User: The target is a HotDog ACOT-type domain-containing protein.

Target sequence: MLDFKPVEYSQTTLTELMIPSYSNFGGKIHGGIILSLMDKVAYVCAAKHSDGYCITASIDVVDFLAPVEVGELVSLMASVNYVGNTSMIIGIKVVSENLKTHTIKHTNTSYFTMVAIGDNHKPKQVPGLILKSEEDVRRFAQGLNRKNLKSEYKRNEASLKENYNNENCLITLKNERCKVAVATD

Starting minibinder sequence: DDDDDDDLENVKKTLEMYAKYVKEIEERGITNEDELEKFEEEMKAKVSPDLHFQLYQSFRLLRFYLQEQQ

Computed backbone of the complex, before any changes:
Amino acid sequence: MLDFKPVEYSQTTLTELMIPSYSNFGGKIHGGIILSLMDKVAYVCAAKHSDGYCITASIDVVDFLAPVEVGELVSLMASVNYVGNTSMIIGIKVVSENLKTHTIKHTNTSYFTMVAIGDNHKPKQVPGLILKSEEDVRRFAQGLNRKNLKSEYKRNEASLKENYNNENCLITLKNERCKVAVATD
Amino acid sequence: DDDDDDDLENVKKTLEMYAKYVKEIEERGITNEDELEKFEEEMKAKVSPDLHFQLYQSFRLLRFYLQEQQ
Repeated sequence: MLDFKPVEYSQTTLTELMIPSYSNFGGKIHGGIILSLMDKVAYVCAAKHSDGYCITASIDVVDFLAPVEVGELVSLMASVNYVGNTSMIIGIKVVSENLKTHTIKHTNTSYFTMVAIGDNHKPKQVPGLILKSEEDVRRFAQGLNRKNLKSEYKRNEASLKENYNNENCLITLKNERCKVAVATD
Repeated sequence: DDDDDDDLENVKKTLEMYAKYVKEIEERGITNEDELEKFEEEMKAKVSPDLHFQLYQSFRLLRFYLQEQQ
């Protein structure tokens, strides 16, 4: 039988200085650097919870609320919000600190779905989650809600694809900012 | 069940790429990070952009594999 683990057991913070080689034009840190760091902290958090190796299956919602600049100190705080059978939703809050002014800004919050991998190189079951605070309960409930909405979204997308035709598409796009240049009969 | 089928399919693709690349790095005699980075860039140029996330994940696995061989 698999044990249950509290949220705090696997909570992980990664902190890194934003150096010039991470930047694009204008001294702003490339979003790909932040995404790579988020993937790293999500892995550590998930590996702690599952006692094993983990693979990122998908990334849900990556909103960049504020730019990150060279010289700032970035902290990426990861927590297991929800567990399925072999999967975990890792919530990551990213903040950036200006070291001269000591101001801190919330740059984004993102959700990584991680899958635990067994020694046979197949998904393995993960421990359950012990919810000790109102925040833990809220995050788990939000994770469950996201799962249910994803299922509903997939059903809607399948229905739209099944009922697609060029005439319906052209009507739907009538007032959109596009020109349809695909040949039609 | 409690896991998303699309997520499991993405993981399956990553593991399939990993298995294929383990075989190829053994055939090429790739043993260090510099050689692996060159191999990764080569594969990145050949693989559809739609699979670049799985490619990245498979090379994370390859790095663990090489570390265990040392």

All structures and binding effects discussed here are computed predictions rather than measurements.

What does D4→F/F64→L do to the starting binder?

Reply: This variant ranks far lower, so the starting design remains the baseline. The binder's loop residue D4 lies against target K150 and forms a salt bridge with K154, while F64 in helix 3 rests on target Y43 and Y53. The substitutions remove a complementary charge at one site and an aromatic ring at the other, but the variant has no reliable placement, and neither can be singled out.

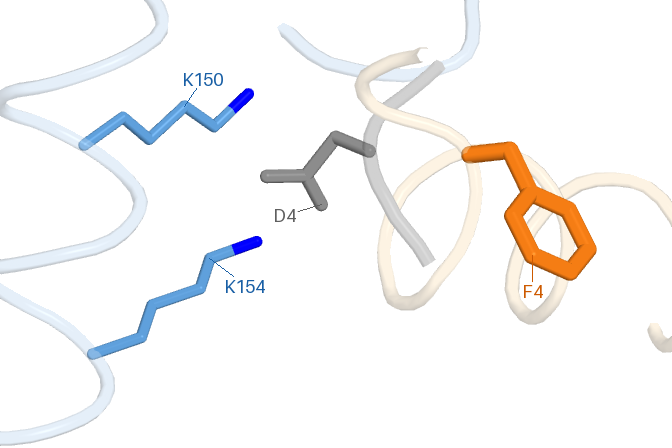
D4→F near target K150 and K154, with the old side chain gray, the new one orange and target residues blue. Here and below, any dashes link polar atoms that lie close in one sampled model; only those that persist from model to model count as bonds in the text.

User: What about L8→P in helix 1?

Reply: It is predicted to diminish binding and is dropped. Binder L8 only grazes target T86, V115 and P123, and the proline variant's position is uncertain. Proline lacks a backbone amide hydrogen, so it may disturb the helix.

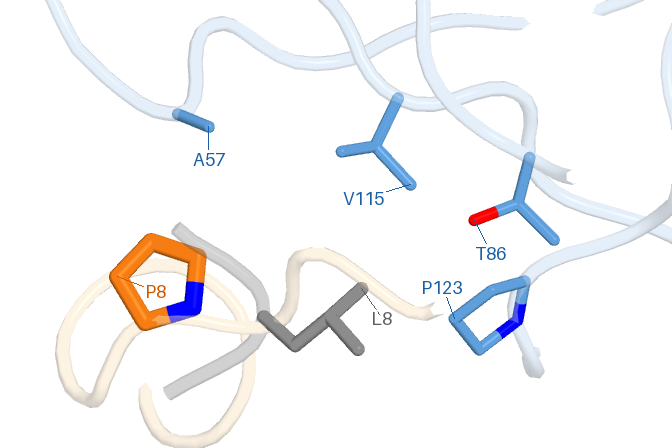
L8→P beside target A57, T86, V115 and P123.

User: How does L61→R in helix 3 fare?

Reply: It ranks higher and becomes the baseline. Leucine touches target I55, whereas arginine lies along target Y53, makes a backbone hydrogen bond with it and hydrogen-bonds to H121. The binder's neighboring R60 also gains hydrogen bonds to target Y53 and the C54 backbone. A long side chain with a polar tip seems to suit this partly aromatic, partly polar surface.

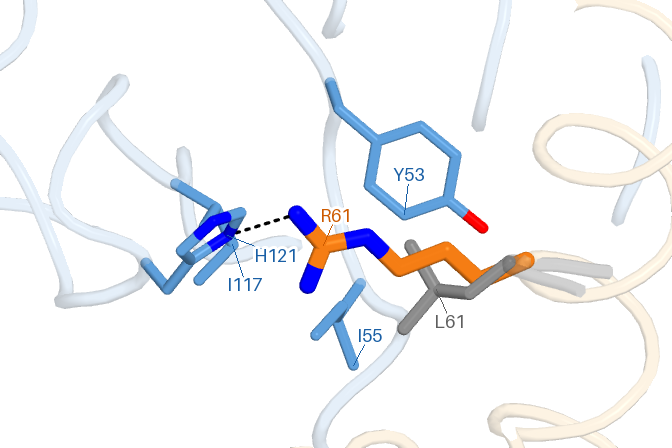
L61→R with target Y53, I55, I117 and H121.

User: And D3→A, in the binder's N-terminal loop?

Reply: The variant ranks lower than the R61 baseline. Aspartate hydrogen-bonds to the backbone of target N85, T86 and S87, and to the T86 and S87 side chains. Alanine's methyl group cannot do this and merely brushes target S87 and V115. Binder D2 picks up hydrogen bonds to target T86, apparently without making up the loss.

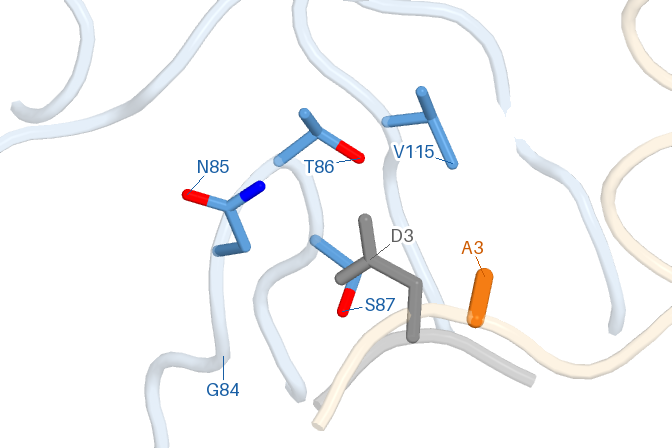
D3→A near target G84, N85, T86, S87 and V115.

User: What happens with D5→E in helix 1?

Reply: Predicted binding is essentially unchanged, and the baseline keeps D5. Neither residue holds a lasting contact with the target, so lengthening the side chain while preserving its charge probably matters little.

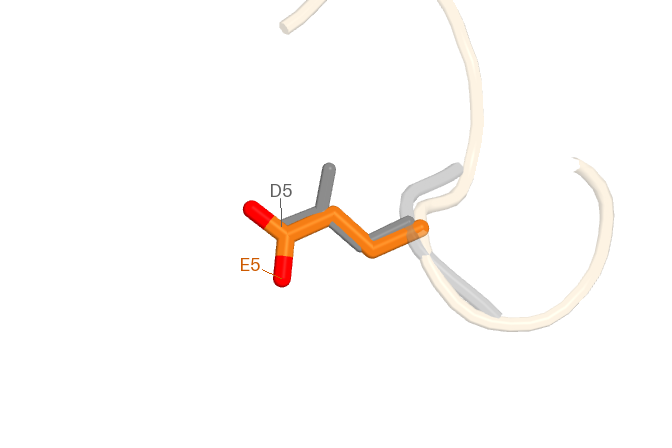
D5→E, with no target residue close enough to draw.

User: How does L8→Q/F64→L compare?

Reply: It ranks far lower and is set aside. Glutamine gives up L8's light contact with target T86 and P123, while leucine at binder position 64 keeps target Y53 but loses Y43. Binder D3 also loses its hydrogen bonds to the backbone of target N85 and T86. Both ends of the interface appear to suffer, though this pair alone cannot apportion the cost.

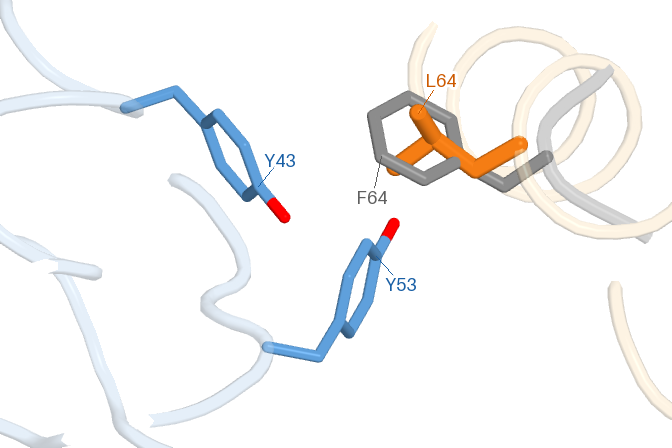
F64→L against target Y43 and Y53.

User: What is the result of D2→E/N10→I?

Reply: Together they are predicted to diminish binding, so neither is kept. In the binder's loop, D2 touches target G84 and N85, while glutamate retains only G84. In helix 1, N10 hydrogen-bonds to the backbone of target A57, whereas isoleucine can only rest against that residue. Losing this bond may contribute, but its effect is not isolated.

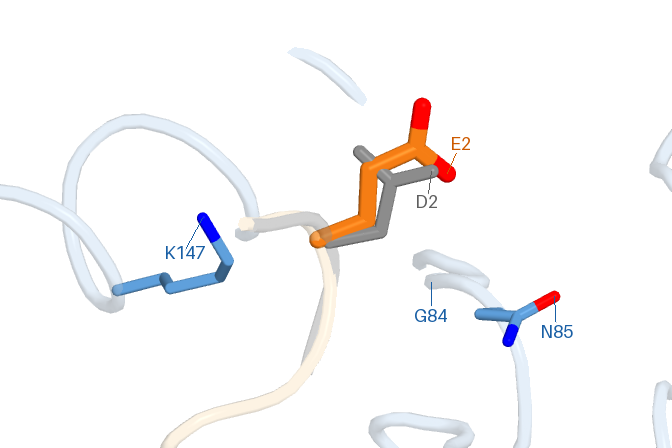
D2→E near target G84, N85 and K147.

User: What about Q57→G in helix 3?

Reply: Glycine ranks lower, and Q57 stays. The binder's glutamine sits against target T56 and hydrogen-bonds to its backbone, while glycine makes no sustained contact. Hydrogen bonds from binder R60 and R61 to target Y53 also disappear. Both the missing side chain and glycine's tendency to loosen helices could be responsible.

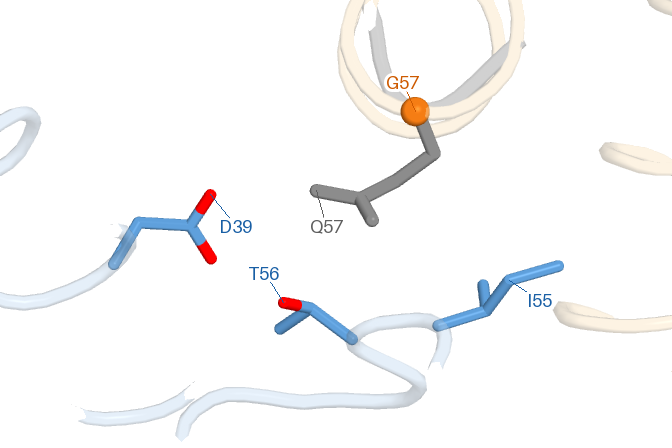
Q57→G with target D39, I55 and T56.

User: How does D3→Q turn out?

Reply: It is predicted to diminish binding sharply, leaving the baseline as it is. Of aspartate's network with target N85, T86 and S87, glutamine retains only hydrogen bonding to T86. Binder D4 also loses its salt bridge to target K154. Taken with the alanine result, this suggests that the site prefers a short, charged carboxylate, and that polarity alone is insufficient.

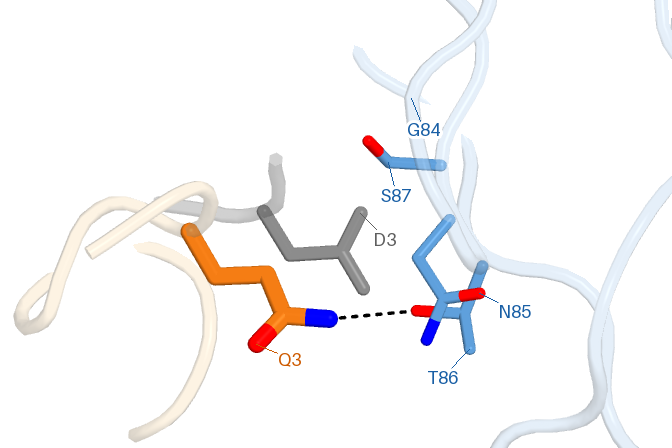
D3→Q beside target G84, N85, T86 and S87.

User: And V11→Y/F64→E?

Reply: That combination ranks far lower and is discarded. In the baseline, V11 of helix 1 nestles among target I55, A57 and V115, and binder F64 meets target Y43 and Y53. The variant cannot be placed with confidence. Tyrosine may crowd the valine's site, and glutamate may suit the aromatic patch poorly, but both explanations are inferences.

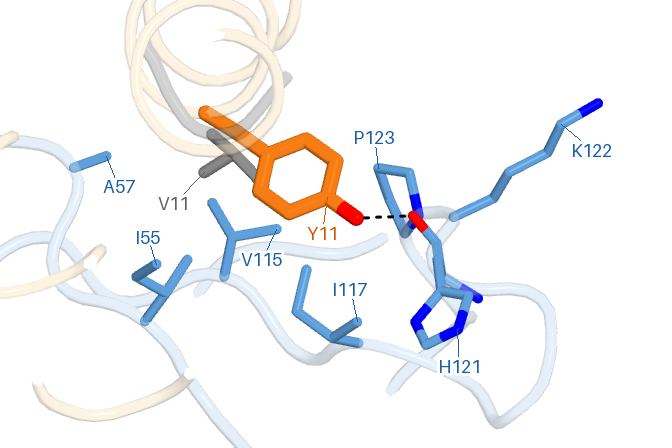
V11→Y among target residues including I55, A57, V115 and I117.

User: What does D4→N/D6→E do?

Reply: It ranks about level with the baseline, which is retained. Both binder aspartates form salt bridges with target K154. After substitution, N4 lies against target K150, and E6 only skims K154. These particular salt bridges therefore look dispensable, although opposing effects of the substitutions could cancel.

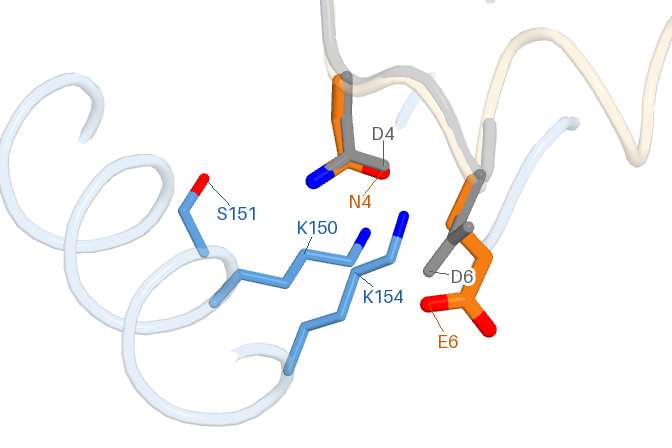
D4→N/D6→E near target K150, S151 and K154.

User: How about L8→F?

Reply: Phenylalanine is predicted to diminish binding greatly, so L8 stays. Leucine's faint contacts with target T86 and P123 do not explain such a large effect, and the variant yields no dependable bound arrangement. There may be too little room for a rigid ring.

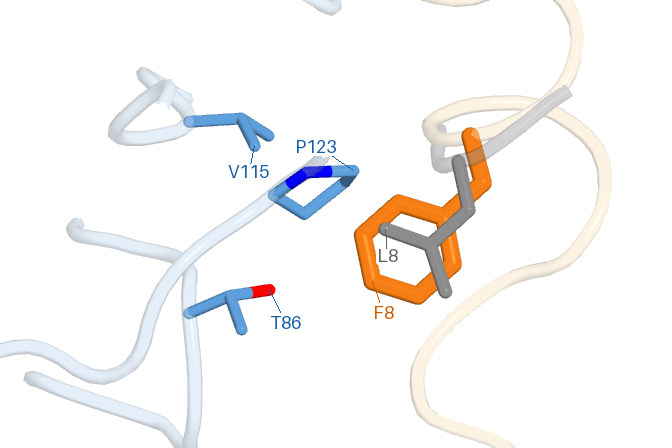
L8→F with target T86, V115 and P123.

User: What does F64→L do on its own?

Reply: It ranks lower and is not adopted. Leucine again keeps target Y53 and loses Y43, and binder R60 loses a hydrogen bond to target Y53. Phenylalanine's broad ring probably fits this patch better. Because L8→Q/F64→L falls further from the same baseline, L8→Q seems to add a cost in that pair.

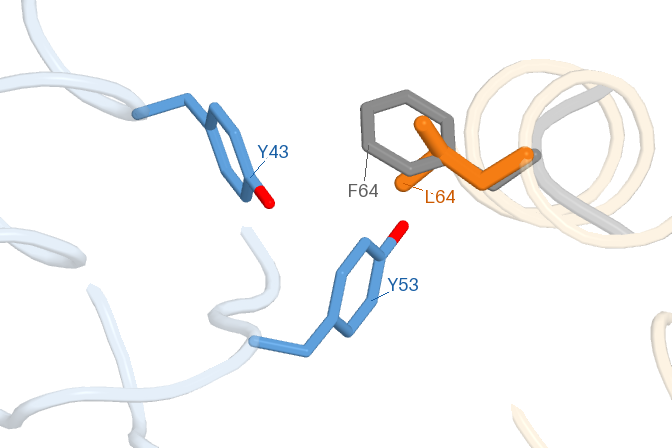
F64→L beside target Y43 and Y53.

User: What comes of D7→T in helix 1?

Reply: The substitution is predicted to diminish binding, and the baseline keeps aspartate. Binder D7 fits against target A57 and T113, hydrogen-bonds to S58 and forms a salt bridge with K150. Threonine makes only glancing contact with target A57, T113 and V115, presumably because it lacks the carboxylate's reach and charge.

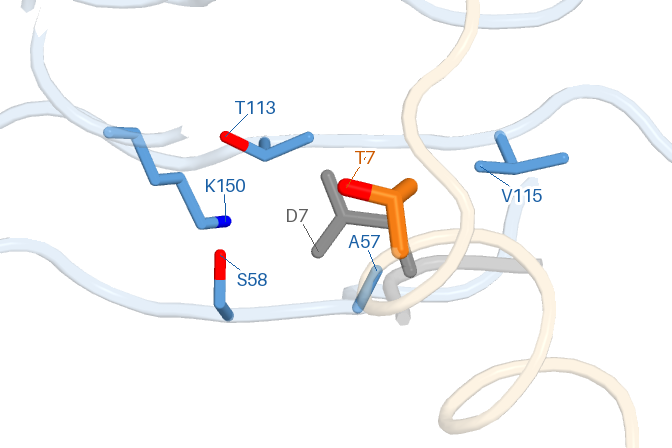
D7→T with target A57, S58, T113, V115 and K150.

User: Where does D6→N/V11→L land?

Reply: It ranks far lower, so neither substitution carries forward. Asparagine removes the charge that binder D6 pairs with target K154, and leucine enlarges the side chain facing target I55, A57 and V115. The new contacts cannot be modelled reliably. Since D4→N/D6→E tolerates losing the K154 salt bridges, crowding at binder position 11 is the likelier cause, though it is not tested alone.

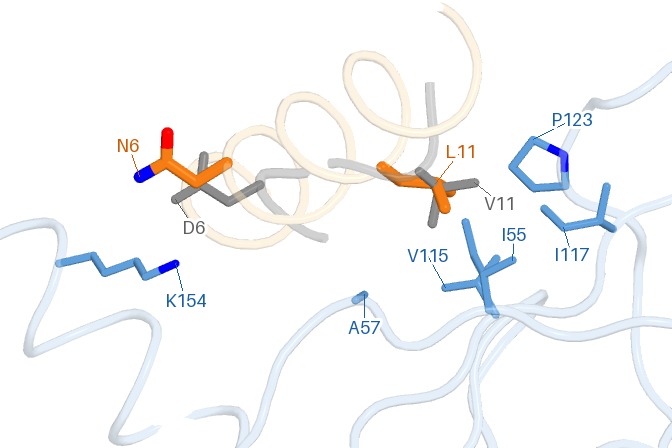
D6→N/V11→L near target residues including I55, A57, V115 and K154.

User: And L15→I/F64→Y?

Reply: This pair ranks lower, and the baseline holds. In helix 1, L15 contacts target I55 and I117, while isoleucine keeps I55 and trades I117 for H121. Tyrosine at binder position 64 no longer stays against target Y43 or Y53, and binder R60 and R61 lose hydrogen bonds to Y53. The added hydroxyl may fit poorly, or the branched isoleucine may shift the helices.

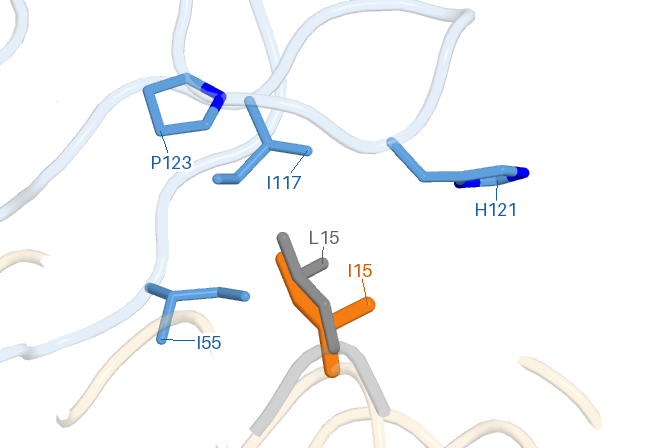
L15→I beside target I55, I117, H121 and P123.

User: What about Y56→Q/R61→Y, both in helix 3?

Reply: The pair is predicted to boost binding and becomes the baseline. Binder Y61 preserves arginine's contacts with target Y53 and H121, hydrogen bonds included, and adds packing against I117. Binder Y18 now reaches target H121 too. Meanwhile, glutamine gives up binder Y56's hydrogen bond to target D39, and binder F64 loses target Y43. The new packing may outweigh these losses, but neither substitution can be credited separately.

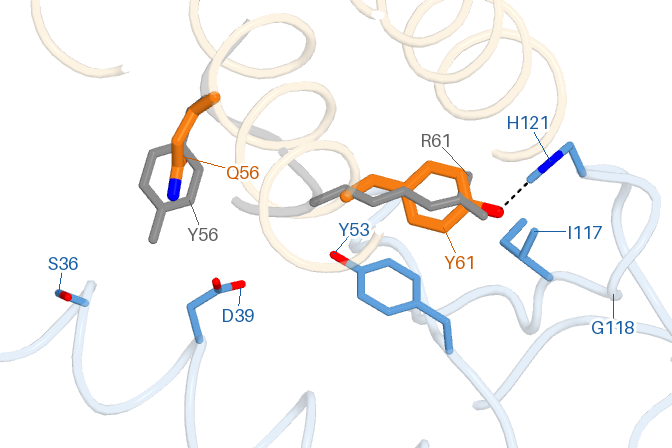
Y56→Q/R61→Y with target residues including D39, Y53, I117 and H121.

User: How does F53→L in helix 3 fare?

Reply: It ranks higher and is carried forward. Binder F53 presses against target T56 and I59, whereas leucine only lightly meets the target strand from T56 to I59. Elsewhere, binder Q57 gains a hydrogen bond to target D39, and binder R60 settles against target Y53. The smaller side chain may let helix 3 seat better, which would make the benefit indirect.

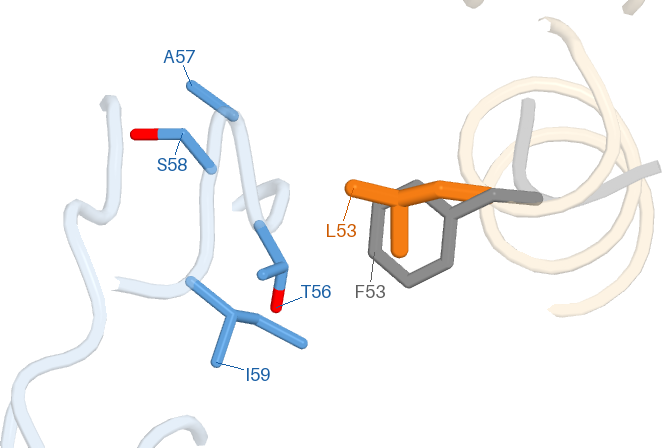
F53→L near target T56, A57, S58 and I59.

User: Which design is best overall?

Reply: The design carrying F53→L/Y56→Q/L61→Y is best. It ranks far higher than the start, and its interface is predicted with confidence.

Final sequence: DDDDDDDLENVKKTLEMYAKYVKEIEERGITNEDELEKFEEEMKAKVSPDLHLQLQQSFRYLRFYLQEQQ

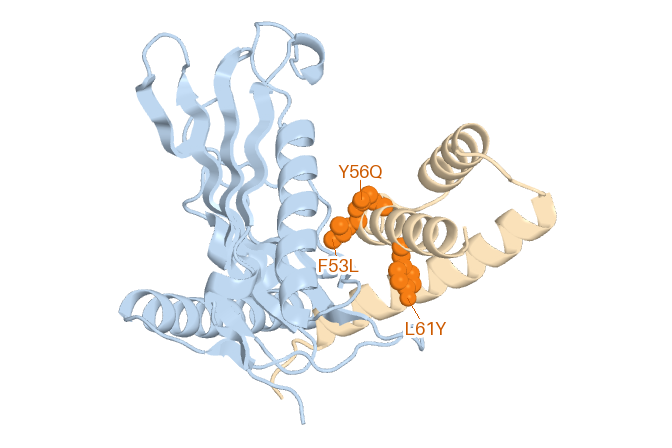
The final complex, with the target pale blue, the binder pale orange and the side chains changed by F53→L/Y56→Q/L61→Y as orange spheres.

User: What does this target want from a binder?

Reply: The predictions favor precisely placed aspartates near the binder's N-terminus: D3 for the target's N85, T86 and S87, and D7 for its S58 and K150. Salt bridges to target K154 appear less important, and binder position 5 accepts either acid.

Along helix 1, they favor keeping L8, a compact V11 against target I55, A57 and V115, and L15 against I55. Binder N10 supplies an amide for the backbone of target A57. The evidence for binder positions 10, 11 and 15 comes only from paired substitutions.

On helix 3, the preferred design uses the amide of Q57 to hydrogen-bond with target T56 and D39, and the charge of R60 to pair with D39, although R60 itself is never varied. Binder position 61 appears to suit a large side chain that both lies against target Y53 and hydrogen-bonds to H121, with tyrosine, alongside Y56→Q, ranking highest. Phenylalanine is favored over leucine at binder position 64, and the reverse holds at binder position 53.

The predictions argue against neutral replacements for binder D3 or D7, proline or phenylalanine at position 8, glycine at 57 and, more tentatively, extra bulk at 11 or a polar side chain at 64.